Tuning a minibinder against a Williamsia transcription factor

A histidine, one of a pair on a strand, borders a helical surface dotted with polar and positively charged side chains. This is the site on our target, an ArsR/SmtB family transcription factor from Williamsia, and the binder is an 87-residue helical miniprotein. Every structure here is predicted, and every verdict on binding is computed from those models, not measured.

Target: METSIPRDVLADFGAALSDPVRAEILLALRFGPSNPSELARRLSVTRQSVTKHLARLSQSGVVVVSSHSGQHQHALADPHFGRLLNDLADMMVAVRPPDTQV

Starting binder: SGLSEAEKAELRELFATARTFARANPHLSAEEALEIALGDGSVAMPAQLSESEIRQLIEESADPDTTEEEVEQLLAGSLAIVRKYHQ

Co-folded model of the target and the binder:
Amino acid sequence: METSIPRDVLADFGAALSDPVRAEILLALRFGPSNPSELARRLSVTRQSVTKHLARLSQSGVVVVSSHSGQHQHALADPHFGRLLNDLADMMVAVRPPDTQV
Amino acid sequence: SGLSEAEKAELRELFATARTFARANPHLSAEEALEIALGDGSVAMPAQLSESEIRQLIEESADPDTTEEEVEQLLAGSLAIVRKYHQ
Repeated sequence: METSIPRDVLADFGAALSDPVRAEILLALRFGPSNPSELARRLSVTRQSVTKHLARLSQSGVVVVSSHSGQHQHALADPHFGRLLNDLADMMVAVRPPDTQV
Repeated sequence: SGLSEAEKAELRELFATARTFARANPHLSAEEALEIALGDGSVAMPAQLSESEIRQLIEESADPDTTEEEVEQLLAGSLAIVRKYHQ
């Protein structure tokens, strides 16, 4: 029986975010479920690239996949991830507000 | 069946992607994980691939944690997809 303690949970989440395309996918999913073709069009990347990144995000537990009538939809595993991403983005703007501090 | 090295590399990447989906989503069959890796109803694997060619590509795509069970599941799922296109 494997230990259930997620000692590297934060590191796994950071690794999931470290790729710019994966970060953009997560940001797009804040607005609801999507599919690889739609994400590829919106992000101007190949569908194959999106699919590989979605697999990585599923592996980290931040994205889930469901099937409906033979179509596959990808969504954030929990709406809390969307709020976390919003808070992170807001914090990074507040820490580095180049226009207002210089 | 005469696949280029580029086509073989794409299939190895397909199998690795499907394995990742299957590991992350235990409710999915290997066939479903392969369909996700292929994309939104894209054409399945080339119909000309033999069982032994598919197995070899799956094995070549393996990572250090890949099990024989995972290989057999991906092979069975691949053959099911190929059979759909031989109707």

Each trial makes replacements in the binder and is compared with the best design so far.

1. Q: What comes of Glu13Ile + Phe21Gln? On the binder's first helix, Glu13 forms a salt bridge with target Lys52, and Phe21 spreads across target Thr51, Leu54, Ala55, Ser58 and His74. A: The variant scores above the start and is carried forward. Ile13 meets target Gln48, Gln21 retains only Ala55, and the binder's backbone gains hydrogen bonds to Gln48 and Thr51. Shedding the ring may let the binder settle differently, though neither replacement is isolated.

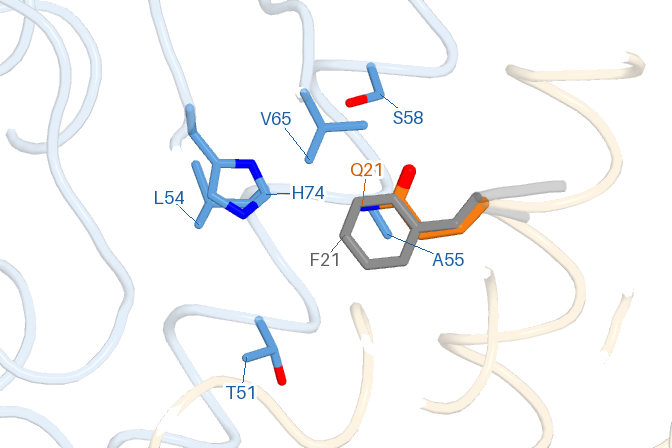
Phe21Gln near target Thr51, Ala55 and His74, with the old side chain gray, the new one orange and target residues blue. Dashes in these pictures mark polar contacts in a single prediction; the text follows the consensus of the predictions, so the two can differ.

2. Q: How does Leu14Arg + Thr17Ile + Asp40Glu fare? Leu14 grazes target Gln48, Thr17 rests on target Thr51, and Asp40, in the third helix, hydrogen-bonds to target Ser37. A: It scores far below the best design so far, with no reliable placement on the target. Arginine may be unwelcome near this positive surface, or glutamate may overreach Ser37.

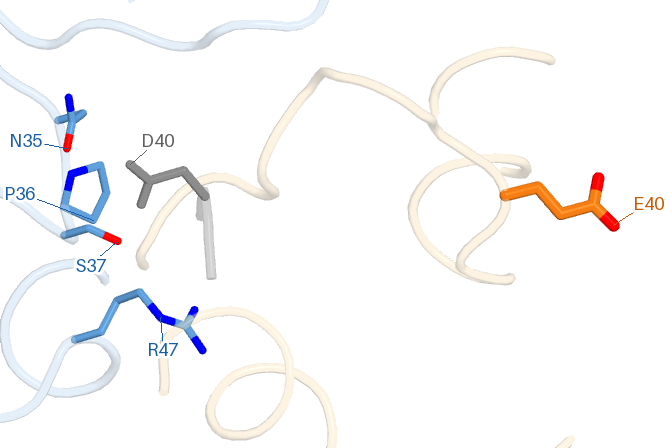
Asp40Glu beside target Asn35, Pro36 and Ser37.

3. Q: What about Ile13Glu + Leu14Gln, where Ile13 leans on target Gln48 and Leu14 only brushes it? A: The variant scores about level and is not kept. Glu13 recovers the salt bridge to target Lys52, while Gln14 finds no lasting partner. The backbone bonds gained in trial 1 disappear, perhaps offsetting the charge pair.

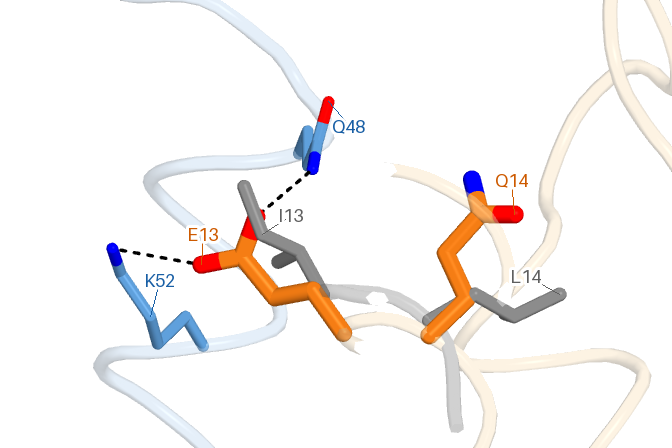
Ile13Glu + Leu14Gln with target Gln48 and Lys52.

4. Q: And Thr20Leu + Gln21Met? Both old residues touch target Ala55, and Thr20 also reaches target Gln59. A: This pair scores far below the best design so far, and its docking is uncertain. Leucine may crowd a spot that suits compact threonine, but methionine could also be responsible.

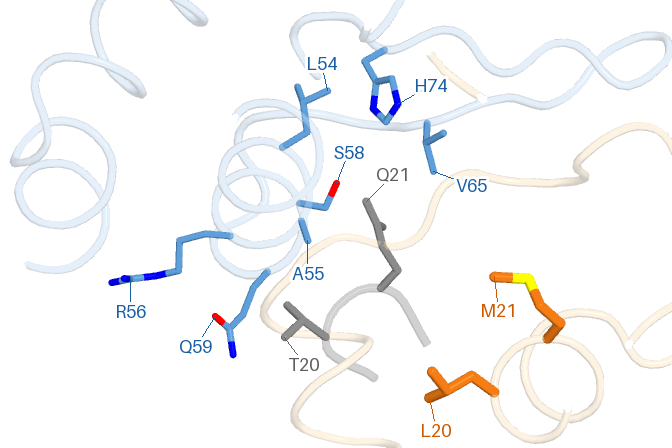
Thr20Leu + Gln21Met around target Ala55, Ser58 and Gln59.

5. Q: What follows from Asn25Val + Asp40Pro? Asn25, in the loop after the first helix, skims target Ser58 and Val65, while Asp40 bonds to target Ser37. A: The model loses any dependable pose and scores far below the best design so far. Neither new side chain can hydrogen-bond, and proline constrains the backbone, either of which might matter.

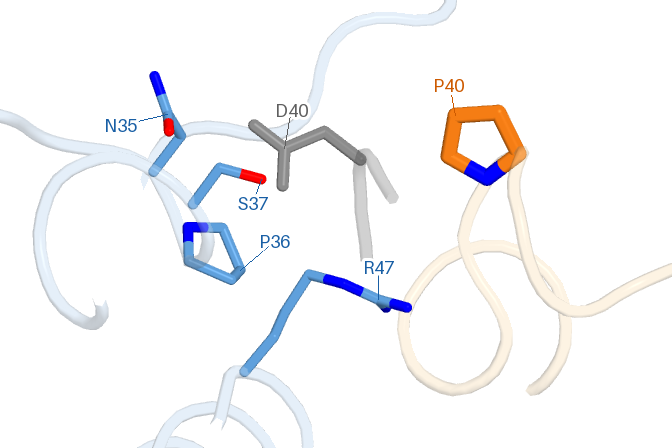
Asp40Pro beside target Asn35 and Ser37.

6. Q: Where does Glu10Gln + Ile13Val land? Both old residues contact target Gln48, with Glu10 adding a hydrogen bond from its backbone. A: Modest as the changes look, the variant scores far below the best design so far and cannot be placed with confidence. Losing a negative charge or shortening position 13 may weaken this end of the modelled interface.

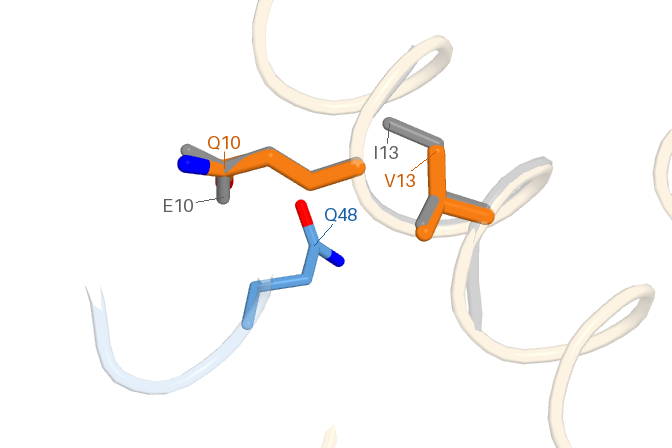
Glu10Gln + Ile13Val next to target Gln48.

7. Q: What does Thr20Phe + Leu38Tyr do? Thr20 lies against target Ala55 and Gln59, and the backbone of Leu38, in the second helix, bonds to target Arg47. A: It scores far below the best design so far, without a trustworthy complex. Both larger residues tried at position 20 accompany steep drops, hinting at limited room, though neither is tested alone.

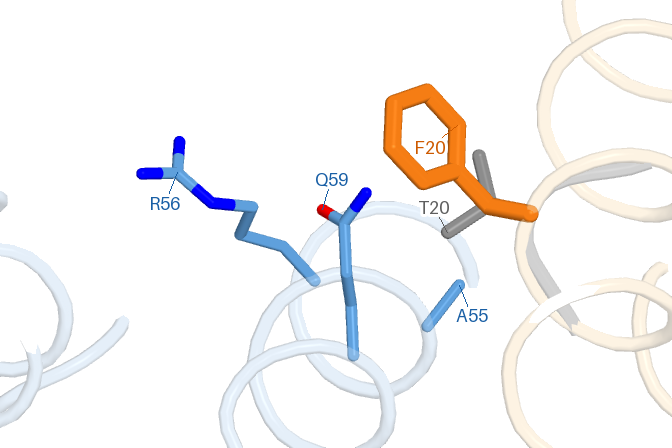
Thr20Phe facing target Ala55, Arg56 and Gln59.

8. Q: How about Glu10Asp + Ile13Glu, at the same two positions touching target Gln48? A: This one scores above the best design so far and takes its place. Asp10 preserves the backbone bond, Glu13 both hydrogen-bonds to Gln48 and pairs with target Lys52, and Gln21 gains a bond to target Ser58. Glutamate's reach and charge plausibly suit both partners, but its return brought no gain in trial 3, so context seems to count.

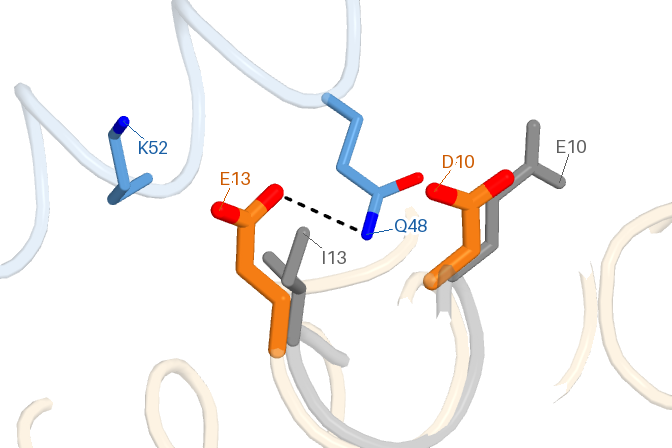
Glu10Asp + Ile13Glu with target Gln48 and Lys52.

9. Q: What happens with Leu14Gln + Ala24Asn? Leu14 lightly touches target Gln48, and Ala24 sits against target Ser58. A: The design scores far below the best so far, and no pose is convincing. Since Gln14 was tolerated in trial 3, suspicion falls on asparagine, which may be too large beside Ser58.

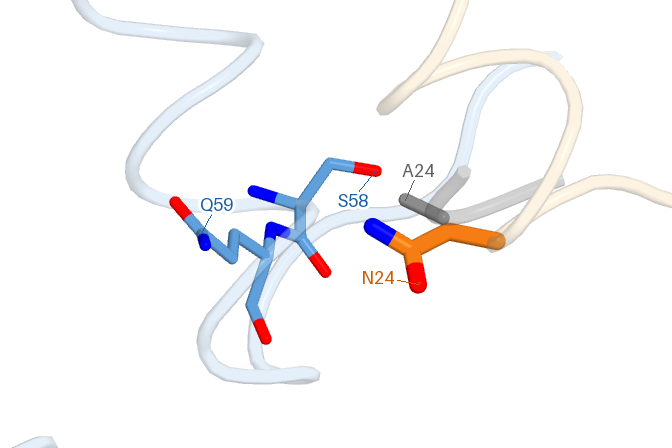
Ala24Asn near target Ser58 and Gln59.

10. Q: And Glu13Leu + Ala24Ser? Glu13 holds target Gln48 and Lys52, while Ala24 abuts target Ser58. A: It scores below the best design so far. Leu13 still touches both partners but can form neither the hydrogen bond nor the salt bridge. Ser24 adds a bond to the backbone of target Gln59, apparently too little to compensate.

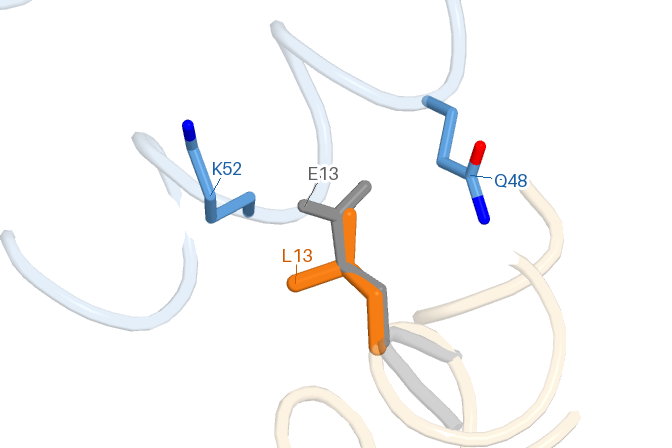
Glu13Leu with target Gln48 and Lys52.

11. Q: What comes of Gln21Tyr + Gly41Leu? Gln21 touches target Ala55 and bonds to Ser58, and Gly41, in the third helix, just reaches target Arg47. A: The variant scores far below the best design so far. Tyr21 extends to target His74 and Leu41 meets target Thr51, but the binder shifts, and Thr17 loses Thr51. The added bulk probably displaces the first helix.

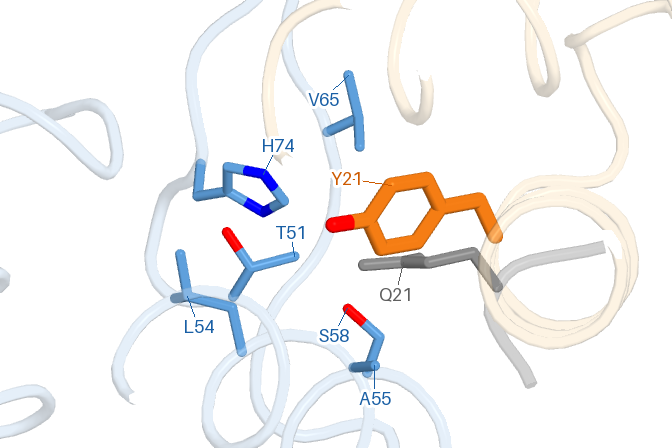
Gln21Tyr among target Ala55, Ser58 and His74.

12. Q: How does Glu13Arg + Gln21Leu do? Glu13 engages target Gln48 and Lys52, and Gln21 engages target Ala55 and Ser58. A: It scores far below the best design so far. Leu21 keeps Ala55 and the binder's loop gains contact with target Val65, but Arg13 finds no stable partner. Repulsion from Lys52 is a likely cause.

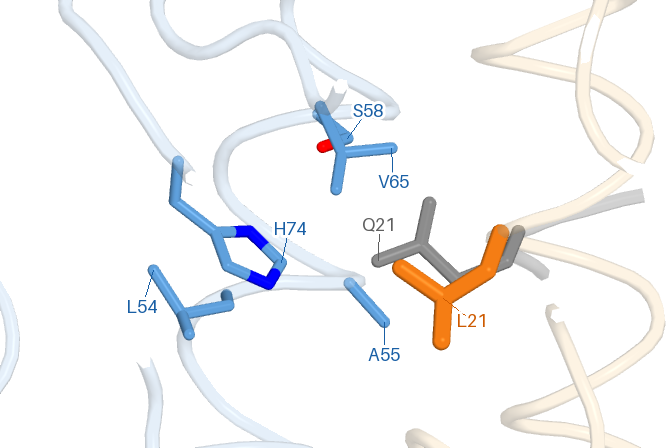
Gln21Leu near target Leu54, Ala55 and Ser58.

13. Q: What about Leu14Gln + Gln21Leu + Pro64Glu? Leu14 grazes target Gln48, Gln21 meets target Ala55 and Ser58, and Pro64 lies in a loop without consistent target contact. A: The trio scores above the best design so far and is carried forward. Gln14 settles against Gln48, Leu21 rests on Ala55, and binder Asn25 and His27 hydrogen-bond to the backbone of target Val65. Glu64 stays out of contact. The loop's bonds to that strand may explain the gain, though no single replacement can claim it. Leucine's presence here also points to Arg13 as the trouble in trial 12.

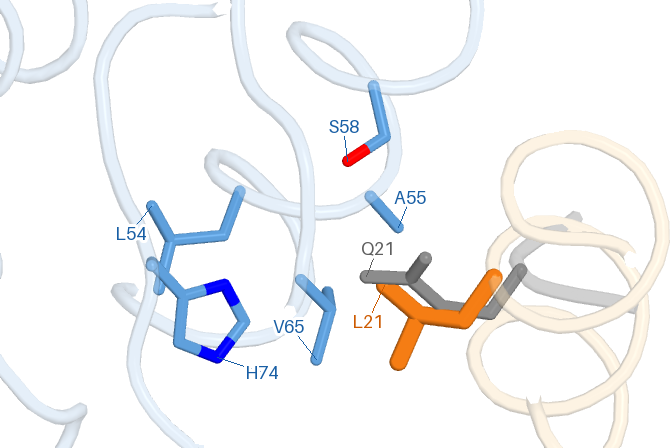
Gln21Leu with target Ala55, Ser58 and Val65.

14. Q: Where does Ala24Leu + Glu32Met + Ile36Leu land? Ala24 faces target Ser58. In the second helix, Glu32 and Ile36 lie against target His72, and Ile36's backbone bonds to target Arg47. A: It scores far below the best design so far, leaving the binding mode unresolved. Crowding at position 24 would echo trial 9, but the His72 contacts may also suffer.

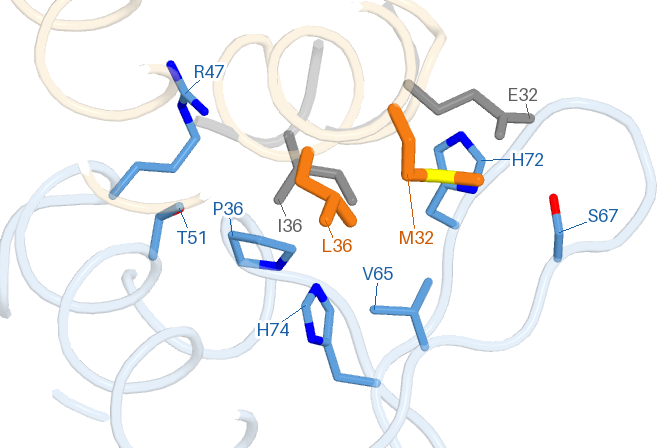
Glu32Met + Ile36Leu near target Arg47, Val65 and His72.

15. Q: And Thr17Met + Glu32Asp + Glu35Arg? Thr17 touches target Thr51, Glu32 touches target His72, and Glu35 skims target Arg47 and His72. A: This scores far below the best design so far. Met17 reaches target Lys52 as well, Asp32 bonds to target Ser67 and His72, and Arg35 only brushes His72. However, binder Glu13 loses its bond to target Gln48, and binder His27 its bond to Val65. Methionine may wedge the helix away, or arginine may repel Arg47.

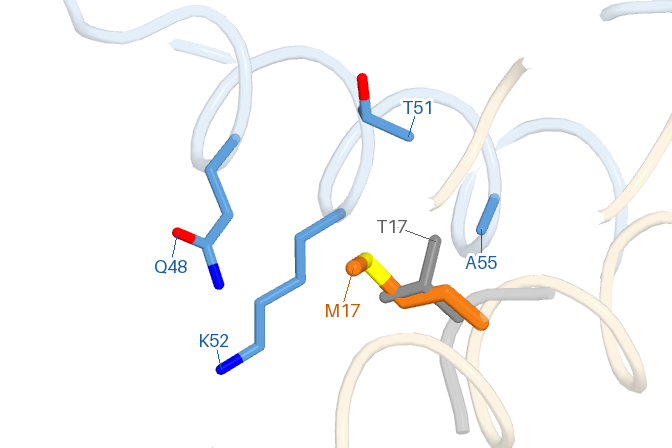
Thr17Met among target Gln48, Thr51 and Lys52.

16. Q: What follows from Leu21Thr + Glu35Tyr? Leu21 covers target Ala55, while Glu35 lies at the fringe of target Arg47 and His72. A: The pair scores below the best design so far. Thr21 hardly reaches Ala55, and Tyr35 merely grazes Arg47. Thinner nonpolar contact or the lost negative charge could account for it.

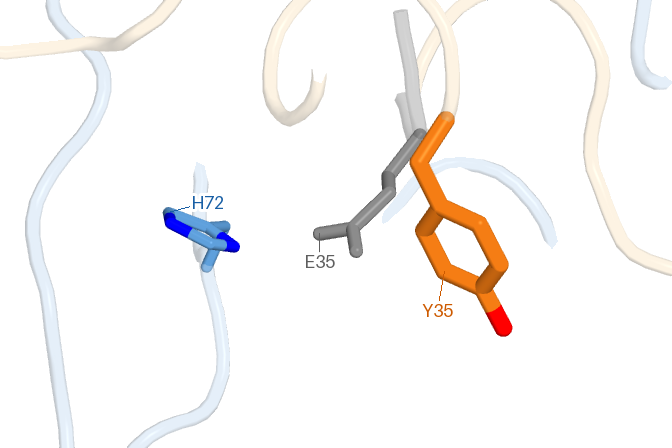
Glu35Tyr near target His72.

17. Q: How does Asp10Tyr + Glu32Asp fare? Asp10 now only brushes target Gln48, and Glu32 leans on target His72. A: It scores below the best design so far. Asp32 keeps His72, and Tyr10 lies against Gln48, but binder Gln14 loses that residue. The ring may simply displace its neighbor while removing a useful charge.

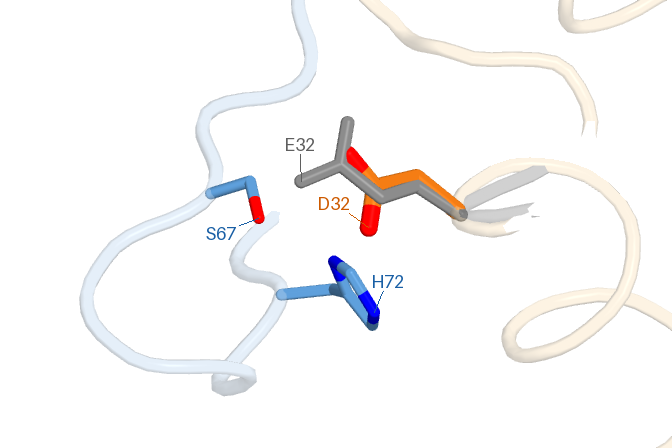
Glu32Asp beside target Ser67 and His72.

18. Q: What does Glu13Ile + Ile36Tyr do? Glu13 bonds to target Gln48 and Lys52, and Ile36 contacts target Arg47 and His72. A: With no credible pose, it scores far below the best design so far. Ile13 was acceptable in trial 1, so tyrosine crowding the strand is a reasonable suspect, alongside the forfeited salt bridge.

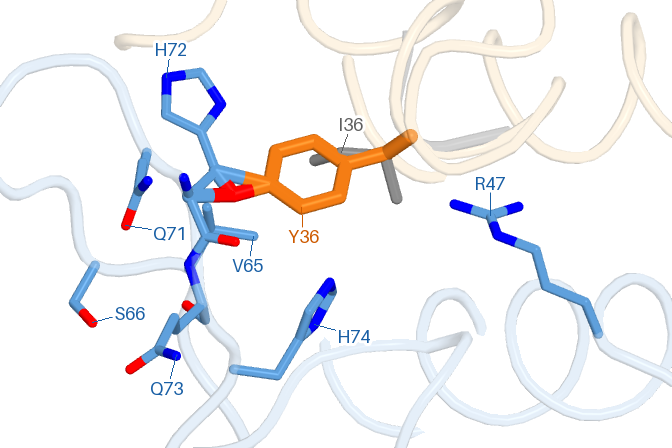
Ile36Tyr near target Arg47, Val65 and His72.

The overall best comes from trial 13. It carries Glu10Asp + Leu14Gln + Phe21Leu + Pro64Glu relative to the start, scores far above it, and has a confidently predicted interface.

Final binder: SGLSEAEKADLREQFATARTLARANPHLSAEEALEIALGDGSVAMPAQLSESEIRQLIEESADEDTTEEEVEQLLAGSLAIVRKYHQ

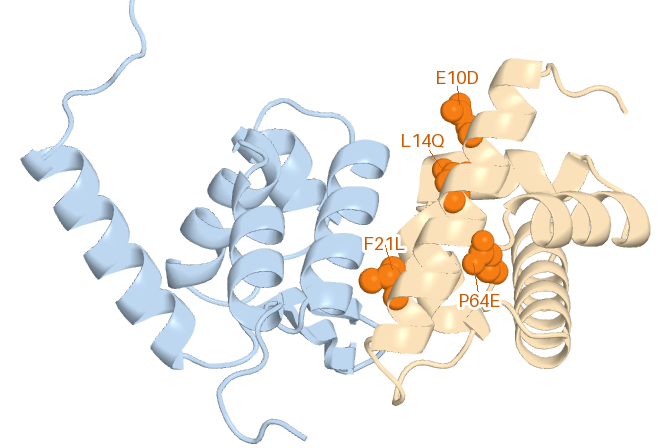
The final complex, with the target pale blue, the binder pale orange and side chains that differ from the start as orange spheres.

What does this target want? Along the binder's first helix, the predictions favor glutamate at 13 to join target Gln48 and Lys52, with Asp10 and Gln14 nearby. They favor compact Thr17, Thr20 and Ala24 against target Thr51, Ala55, Gln59 and Ser58, and a medium nonpolar leucine at 21 over Ala55. In the loop, binder Asn25 and His27 supply hydrogen bonds to the backbone of target Val65, while Leu28 adds nonpolar contact. On the second helix, Glu32 and Ile36 cover target His72.

The predictions disfavor added arginines near the target's positive residues, extra bulk at binder positions 17, 20, 24 and 36, aromatic rings at 21, and replacing Asp40. Because replacements always come in groups, these preferences remain inferences about a computed interface.